The target is a histidine kinase N-terminal domain-containing protein from Carnobacterium.

Target sequence: MNQKIYDYLKKHDLEFIDYWVNEYYIHSNEHTLRASEKDYLIEYRKECLFLFQASLDTQMKKTNLSDICQGIGEDRAAMSTPFKEVYFNFFEYSKAMLEFLIQHKKEEKIAVSYEELLEYMLLVRKHETENSYAIYSGYMDYTFKAVL

Starting binder: SDIFSEEEKEKLKKLVISILKEFREGGSEDKLNALADELYEIVKDLSIEDIFKVFFFMLEYAISIVDYDEDDIFDALFYAHLYVLIKVRRARQ

Structure prediction before any mutation:
Amino acid sequence: MNQKIYDYLKKHDLEFIDYWVNEYYIHSNEHTLRASEKDYLIEYRKECLFLFQASLDTQMKKTNLSDICQGIGEDRAAMSTPFKEVYFNFFEYSKAMLEFLIQHKKEEKIAVSYEELLEYMLLVRKHETENSYAIYSGYMDYTFKAVL
Amino acid sequence: SDIFSEEEKEKLKKLVISILKEFREGGSEDKLNALADELYEIVKDLSIEDIFKVFFFMLEYAISIVDYDEDDIFDALFYAHLYVLIKVRRARQ
Repeated sequence: MNQKIYDYLKKHDLEFIDYWVNEYYIHSNEHTLRASEKDYLIEYRKECLFLFQASLDTQMKKTNLSDICQGIGEDRAAMSTPFKEVYFNFFEYSKAMLEFLIQHKKEEKIAVSYEELLEYMLLVRKHETENSYAIYSGYMDYTFKAVL
Repeated sequence: SDIFSEEEKEKLKKLVISILKEFREGGSEDKLNALADELYEIVKDLSIEDIFKVFFFMLEYAISIVDYDEDDIFDALFYAHLYVLIKVRRARQ
């Protein structure tokens, strides 16, 4: 785990969530489906911040995101978001994180090498399978119970 | 912990190609279901988590070998995956 990158992301969590929302999520089909709902984007930003802070905490505490990710999957199924959109948004998030860090490295706001960035993102990706299964599990469990 | 023999991996790779081709060329429900039944026979005794890992393997393989829109790849392979998942859940009730 890279302490410089961890500390930077923890300090700049709101900046990263703004980047994700403004550069990625606002263009997504999920946002299009929900754009007319009062306060949806405000609540979505709160969810993203909570998830991001929890994700950083798991890097320090030998915990995992399984319960949180199952909750996300369940909530999206309850909202009738197509699973495809849930799945692609999850992987777009790590792409947005890498782009954010590269941009801030180029602006000299964080002093890390490109090798350090890649190593950090490989660590993040190592857990992507577990997290994606947890989202899938929550989504499918809700969906099959609702069809009973 | 490797759930795939080389023979099983080759069967899965061939199924990926067949599913993508059929989905792209018209999406005959009967033909897609027949291909999904082949997938079922390969994975029917696996845990739900391992069936998901097979789906993930098939997605990664497909993205690596075809120049199709990832959205279309997902739709095709998820159709087969959901077909299999429903069939597995019914058989295990």

Every structure and effect described here comes from computational prediction, and none has been measured.

## Candidate 1: A34P and F78L

The binder's A34, in helix 2, has no stable contact with the target, while F78, in helix 4, rests against target F83 and M140. The predicted effect of A34P and F78L on binding is detrimental. No reliable pose emerges, and the starting design remains the baseline. Proline may disrupt helix 2, though the pairing leaves the cause open.

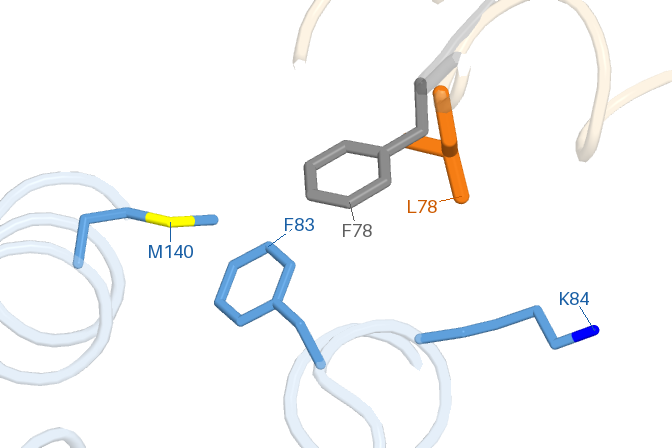
F78L is overlaid on the earlier pose near target F83, K84 and M140, with the old side chain gray, the new one orange and target residues blue. Only one of the repeated predictions is pictured each time, with dashes for its possible hydrogen bonds; a bond that most other predictions lack is treated as absent in the text.

## Candidate 2: L59Y and F74Y

Binder L59, in helix 3, touches target Y87, and F74, in helix 4, lies against target K84, Y87 and F88. With L59Y and F74Y, predicted binding weakens. The binder cannot be placed with confidence. Added bulk or poorly accommodated hydroxyl groups around target Y87 could be responsible.

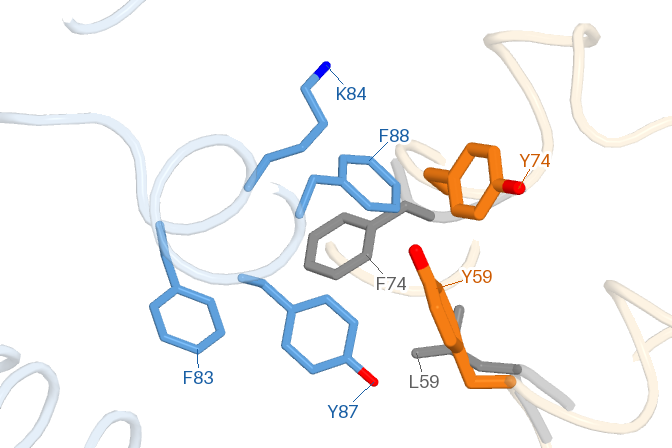
F74Y and L59Y are superimposed on the earlier pose beside target F83, K84, Y87 and F88.

## Candidate 3: L59M and D71W

L59M changes the leucine beside target Y87, and D71W replaces a helix 4 aspartate that touches target K84. Following these mutations, the binder is predicted to bind more weakly. Its pose is uncertain, so contacts offer no explanation. Exchanging an acid near a lysine for a bulky ring is one plausible cost.

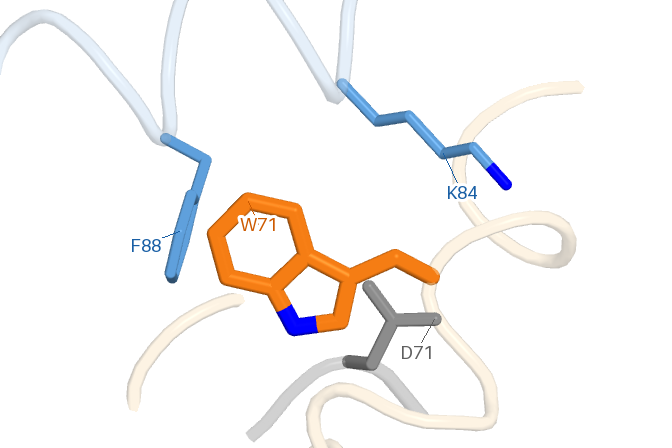
D71W is shown with target K84 and F88.

## Candidate 4: F52N and E70D

Binder F52, in helix 3, sits against target S132, Y133 and Y136, while E70, in helix 4, only grazes target F88. Following F52N and E70D, the target is expected to be bound far better than by the baseline, and both mutations are carried forward.

N52 keeps contact with target Y133 and forms a hydrogen bond to target D141, whereas D70 has no lasting partner. The pose shifts, bringing binder K53 and F56 against target Y133 and giving binder E49 a backbone hydrogen bond to it. Binder L59 leaves target Y87, and binder D75 loses its salt bridge to target K84. The smaller, polar N52 probably lets helix 3 settle differently, although its effect is not isolated from that of E70D.

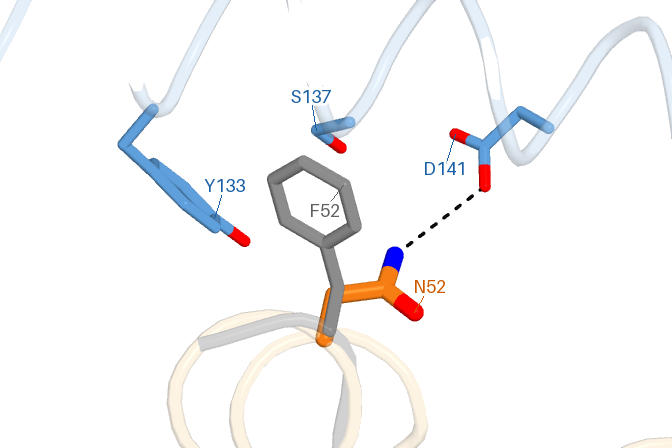
F52N appears with target Y133, S137 and D141, with the old binder overlaid on the new pose.

## Candidate 5: H81Q

In helix 4, binder H81 hydrogen bonds to target Y136 and presses against both that ring and target M140. There is reason to expect that H81Q makes binding much weaker.

Q81 preserves the hydrogen bond but loses the packing. Elsewhere, binder F55 meets target Y136, and binder N52 parts from target Y133. The likely lesson is that histidine's flat ring fills this space in a way that a flexible amide cannot.

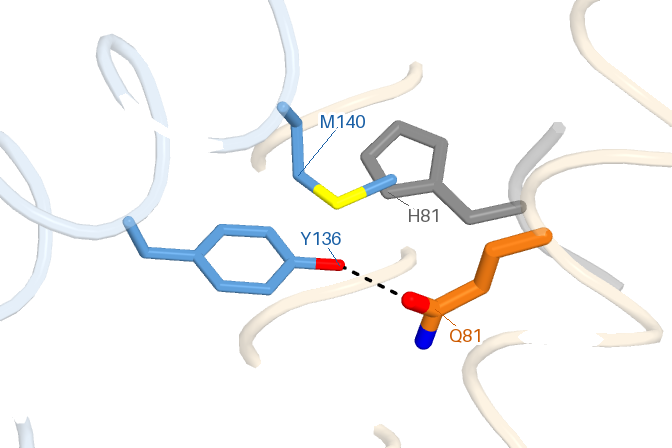
H81Q is shown beside target Y136 and M140.

## Candidate 6: L82F and L85Y

Both leucines lie in binder helix 4, with L82 against target M140, T143 and F144, and L85 against F144. The computed effect of L82F and L85Y on binding is unfavorable.

F82 extends to target V147, while Y85 adds target M140 and a hydrogen bond to D141. Helix 3 contacts also rearrange: binder E49 and N52 lose target Y133, and binder N52 and F55 replace L59 against target Y136. The larger rings may gain local contacts at the expense of the neighboring helix's fit.

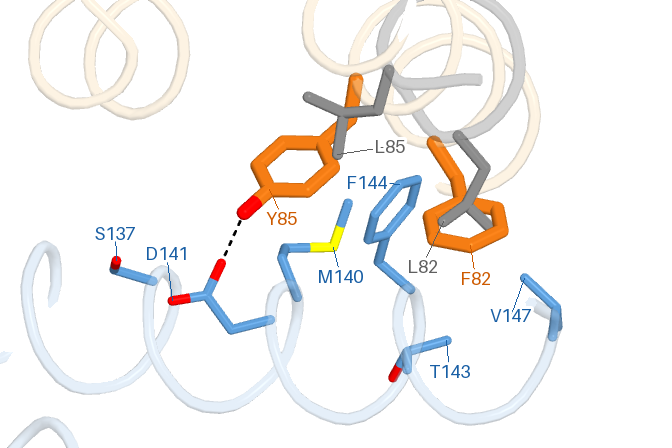
L82F and L85Y are drawn among target S137, M140, D141, T143, F144 and V147.

## Candidate 7: F78V and R89L

In the baseline, binder F78 nestles among target F83, Y136, Y139 and M140, and R89, farther along helix 4, touches target F144 and L148. With F78V and R89L, modelled binding weakens.

V78 reaches only M140, L89 keeps the arginine's partners, and binder E60 loses its hydrogen bond to target Y87. Valine's short, branched shape may suit this helical site poorly, but removing the charge at 89 could also contribute.

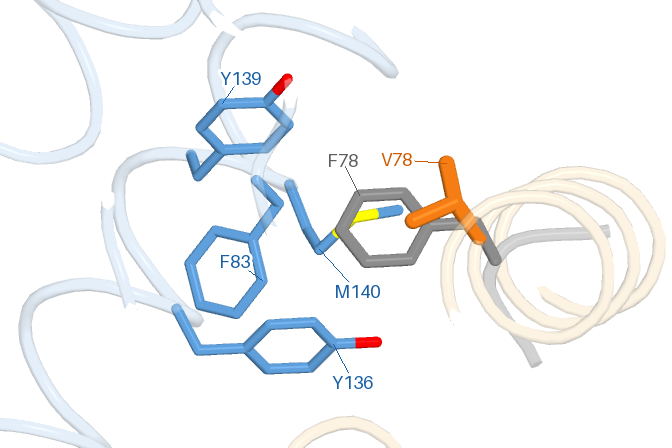
F78V is shown with target F83, Y136, Y139 and M140.

## Candidate 8: F74L and H81Y

F74L removes a binder ring that contacts target F83 and K84, and H81Y enlarges the one seated against target Y136 and M140. Following these mutations, the binder is predicted to bind far more weakly. No dependable pose is found. Together with H81Q, this suggests that position 81 is particular about shape, though F74L may share the blame.

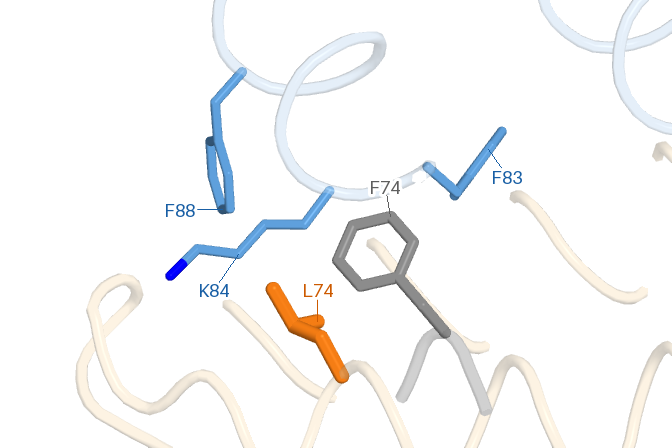
F74L appears near target F83, K84 and F88.

## Candidate 9: E49Y

Binder E49, in helix 3, makes a backbone hydrogen bond to target Y133. Following E49Y, the target is expected to be bound less well than by the baseline.

Y49 finds no consistent partner, and binder N52 slips off target Y133 while gaining a hydrogen bond to target S137. A bulky ring here may disturb how the helix sits, which would explain why a side chain change costs a backbone interaction.

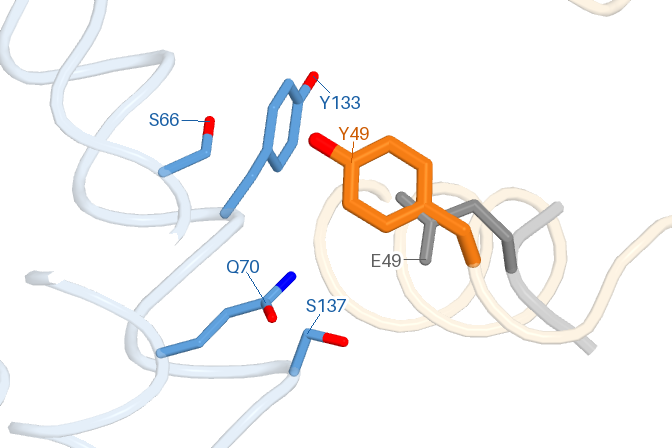
E49Y is drawn with target S66, Q70, Y133 and S137.

## Candidate 10: L82M

Binder L82 lies against target M140, T143 and F144. There is reason to expect that L82M makes binding neither stronger nor weaker, so the baseline keeps leucine.

M82 retains those neighbors and reaches target V147, while binder F55 gains target Y136. Methionine seems to be an equivalent hydrophobic filler whose extra reach brings no clear benefit.

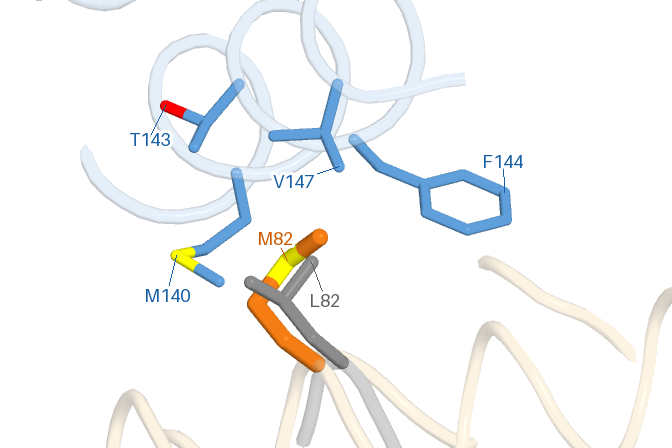
L82M is shown against target M140, T143, F144 and V147.

## Candidate 11: L82I

L82I changes the branching of the same binder side chain beside target M140, T143 and F144. Its predicted effect on binding is neutral, and it is not retained.

I82 holds M140 and F144 but gives up T143, and binder I86 loses target F144. The site apparently tolerates modest changes in nonpolar shape.

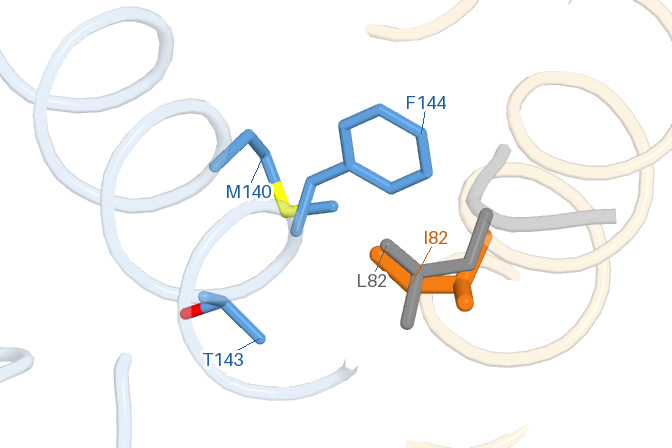
L82I appears with target M140, T143 and F144.

## Candidate 12: K53E and Y68R

Binder K53, in helix 3, leans on target Y133, and binder Y68, in a loop, touches target F88. With K53E and Y68R, computed binding weakens.

Both contacts survive, and R68 adds a salt bridge to target E92, so the contacts do not explain the decline. A new charge pair is evidently not enough to make this combination favorable.

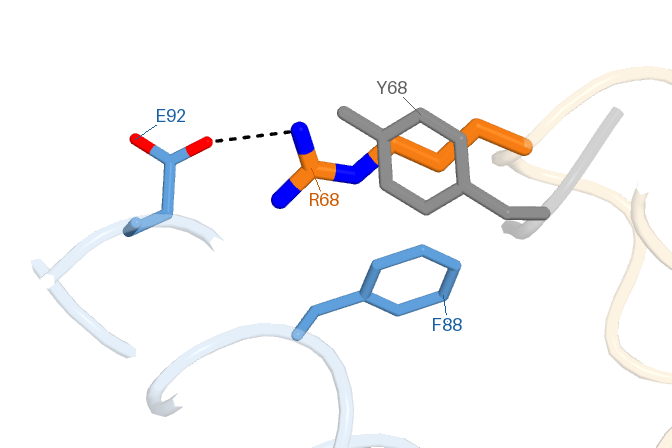
Y68R is shown beside target F88 and E92.

## Candidate 13: F78Y

F78Y adds a hydroxyl to the binder ring that sits among target F83, Y136, Y139 and M140. Following this mutation, the binder is predicted to bind about as strongly as before, and the baseline stands.

Y78 keeps Y139 and M140 but exchanges F83 and Y136 for target T143. This suggests some freedom in how the site is filled.

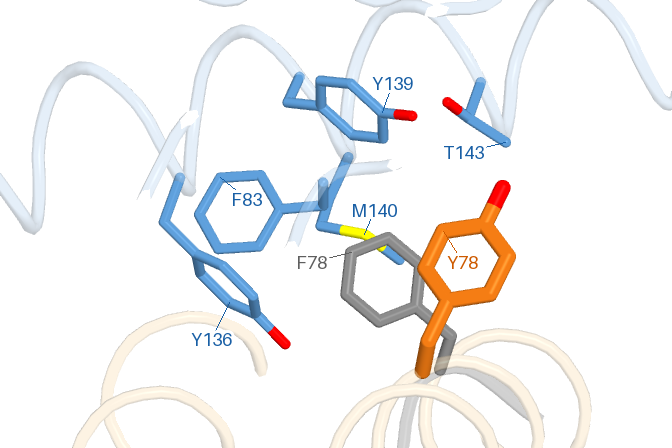
F78Y is drawn among target F83, Y136, Y139, M140 and T143.

## Candidate 14: I63L and F78L

Binder I63, in helix 3, touches target Y87, while F78 contacts target F83, Y136, Y139 and M140. Following I63L and F78L, the target is expected to be bound better than by the baseline, and both mutations are kept.

L63 stays on Y87, and L78 rests mainly on M140. Binder N52 gains a hydrogen bond to target S137, and binder D70 takes over from Y68 against target F88. Leucine favors helices and may ease the fit at either position, but neither mutation can be credited alone. The result also makes A34P the likelier problem in candidate 1.

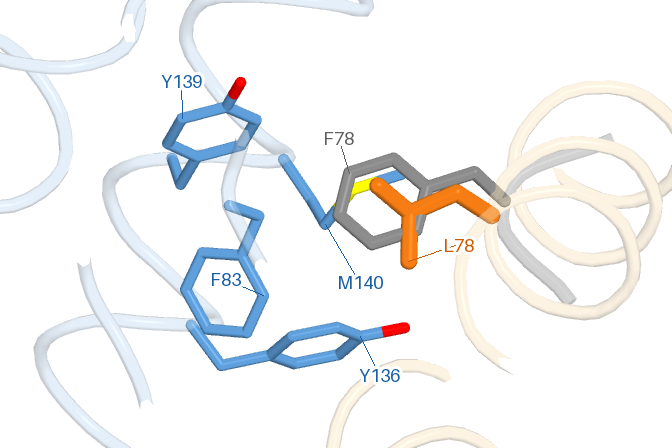
F78L is shown with target F83, Y136, Y139 and M140.

## Candidate 15: E49D

E49D shortens the binder residue that makes a backbone hydrogen bond to target Y133. There is reason to expect that it leaves binding about the same, and the baseline keeps E49.

D49 preserves that bond and adds another hydrogen bond to Y133. The addition may do little more than replace an interaction with water.

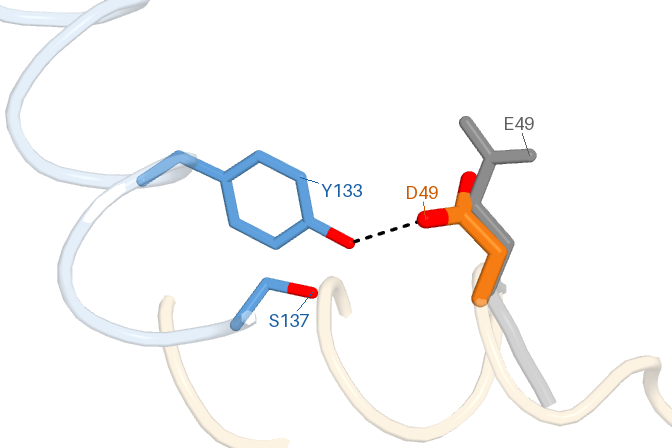
E49D appears beside target Y133 and S137.

## Candidate 16: I48R

Binder I48, in helix 3, makes no persistent contact with the target. The predicted effect of I48R on binding is favorable, and this candidate becomes the baseline.

R48 reaches target F144, a ring that helix 4 already engages. Arginine's length and flat guanidinium group probably let it cover more of that aromatic surface. No salt bridge is seen.

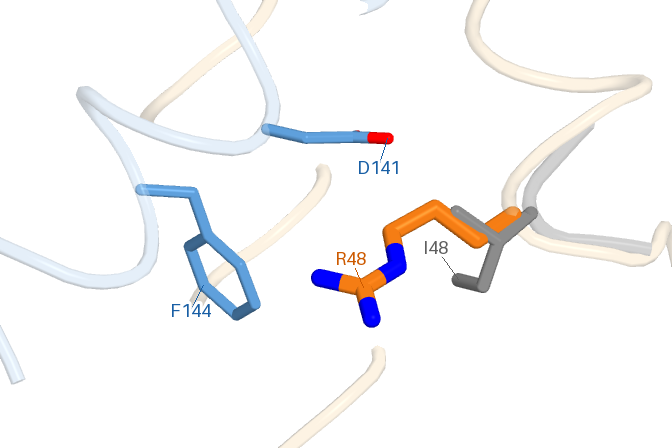
I48R is shown with target D141 and F144.

## Candidate 17: H81N and R89K

Binder H81 hydrogen bonds to target Y136 and fits against Y136 and M140, while R89 lies along target F144 and L148. With H81N and R89K, predicted binding weakens sharply.

N81 keeps only the hydrogen bond, and K89 just brushes L148. Binder D70, F74 and L82 lose target F88, Y87 and T143, respectively, although binder Y68 and D69 pick up contacts. The resemblance to H81Q points to the missing ring, with R89K possibly adding to the loss.

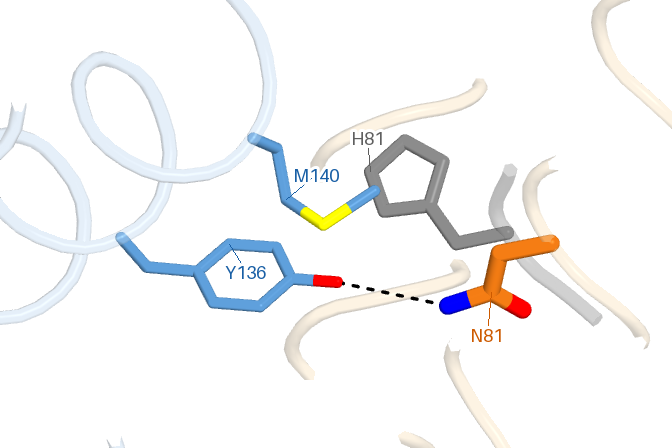
H81N is drawn beside target Y136 and M140.

## Candidate 18: E49D

E49D returns on a baseline that now contains R48, where E49 still makes its backbone hydrogen bond to target Y133. Following the mutation, the binder is predicted to bind about as strongly as before, so E49 stays.

D49 keeps the bond but lies near the similarly charged target D141, while binder L82 gains target V147. These changes may be minor or may offset each other.

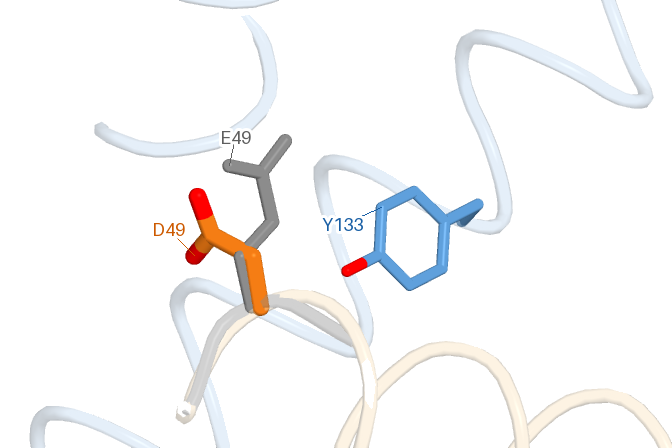
E49D is shown with target Y133.

## The resulting design and the target's preferences

Candidate 16 is the best overall. It carries I48R, F52N, I63L, E70D and F78L, has a confidently modelled interface, and is predicted to bind far better than the starting design.

Final binder: SDIFSEEEKEKLKKLVISILKEFREGGSEDKLNALADELYEIVKDLSREDINKVFFFMLEYALSIVDYDDDDIFDALLYAHLYVLIKVRRARQ

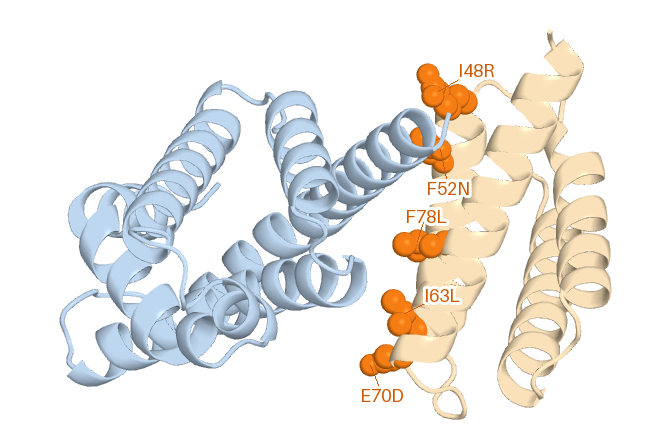
The whole final complex shows the target in pale blue and the binder in pale orange, with side chains that differ from the start as orange spheres.

The predictions favor a binder whose helices 3 and 4 cover the target's largely aromatic face, with polar groups at selected points. The clearest preference is for histidine at binder position 81, which both packs against target Y136 and M140 and hydrogen bonds to Y136. In helix 3, they favor a long arginine at 48 to reach target F144, either acid at 49 beside target Y133 and, on paired evidence, a small amide at 52 facing target S137 and D141.

Binder positions 78 and 82 are more permissive around target M140: leucine, phenylalanine or tyrosine fits at 78, and leucine, methionine or isoleucine at 82. The favored design also keeps F56 against target Y133 and Y136, L63 and F74 against target Y87, and L85, I86 and R89 around target F144, though their individual contributions are not isolated.

The predictions argue against replacing binder H81 or placing tyrosine at 49. Paired mutations also suggest caution with proline in helix 2, substitutions at 74 and larger rings at both 82 and 85. Extra contacts alone often bring no predicted gain, so each is best weighed against what it displaces at target Y133, Y136 and M140.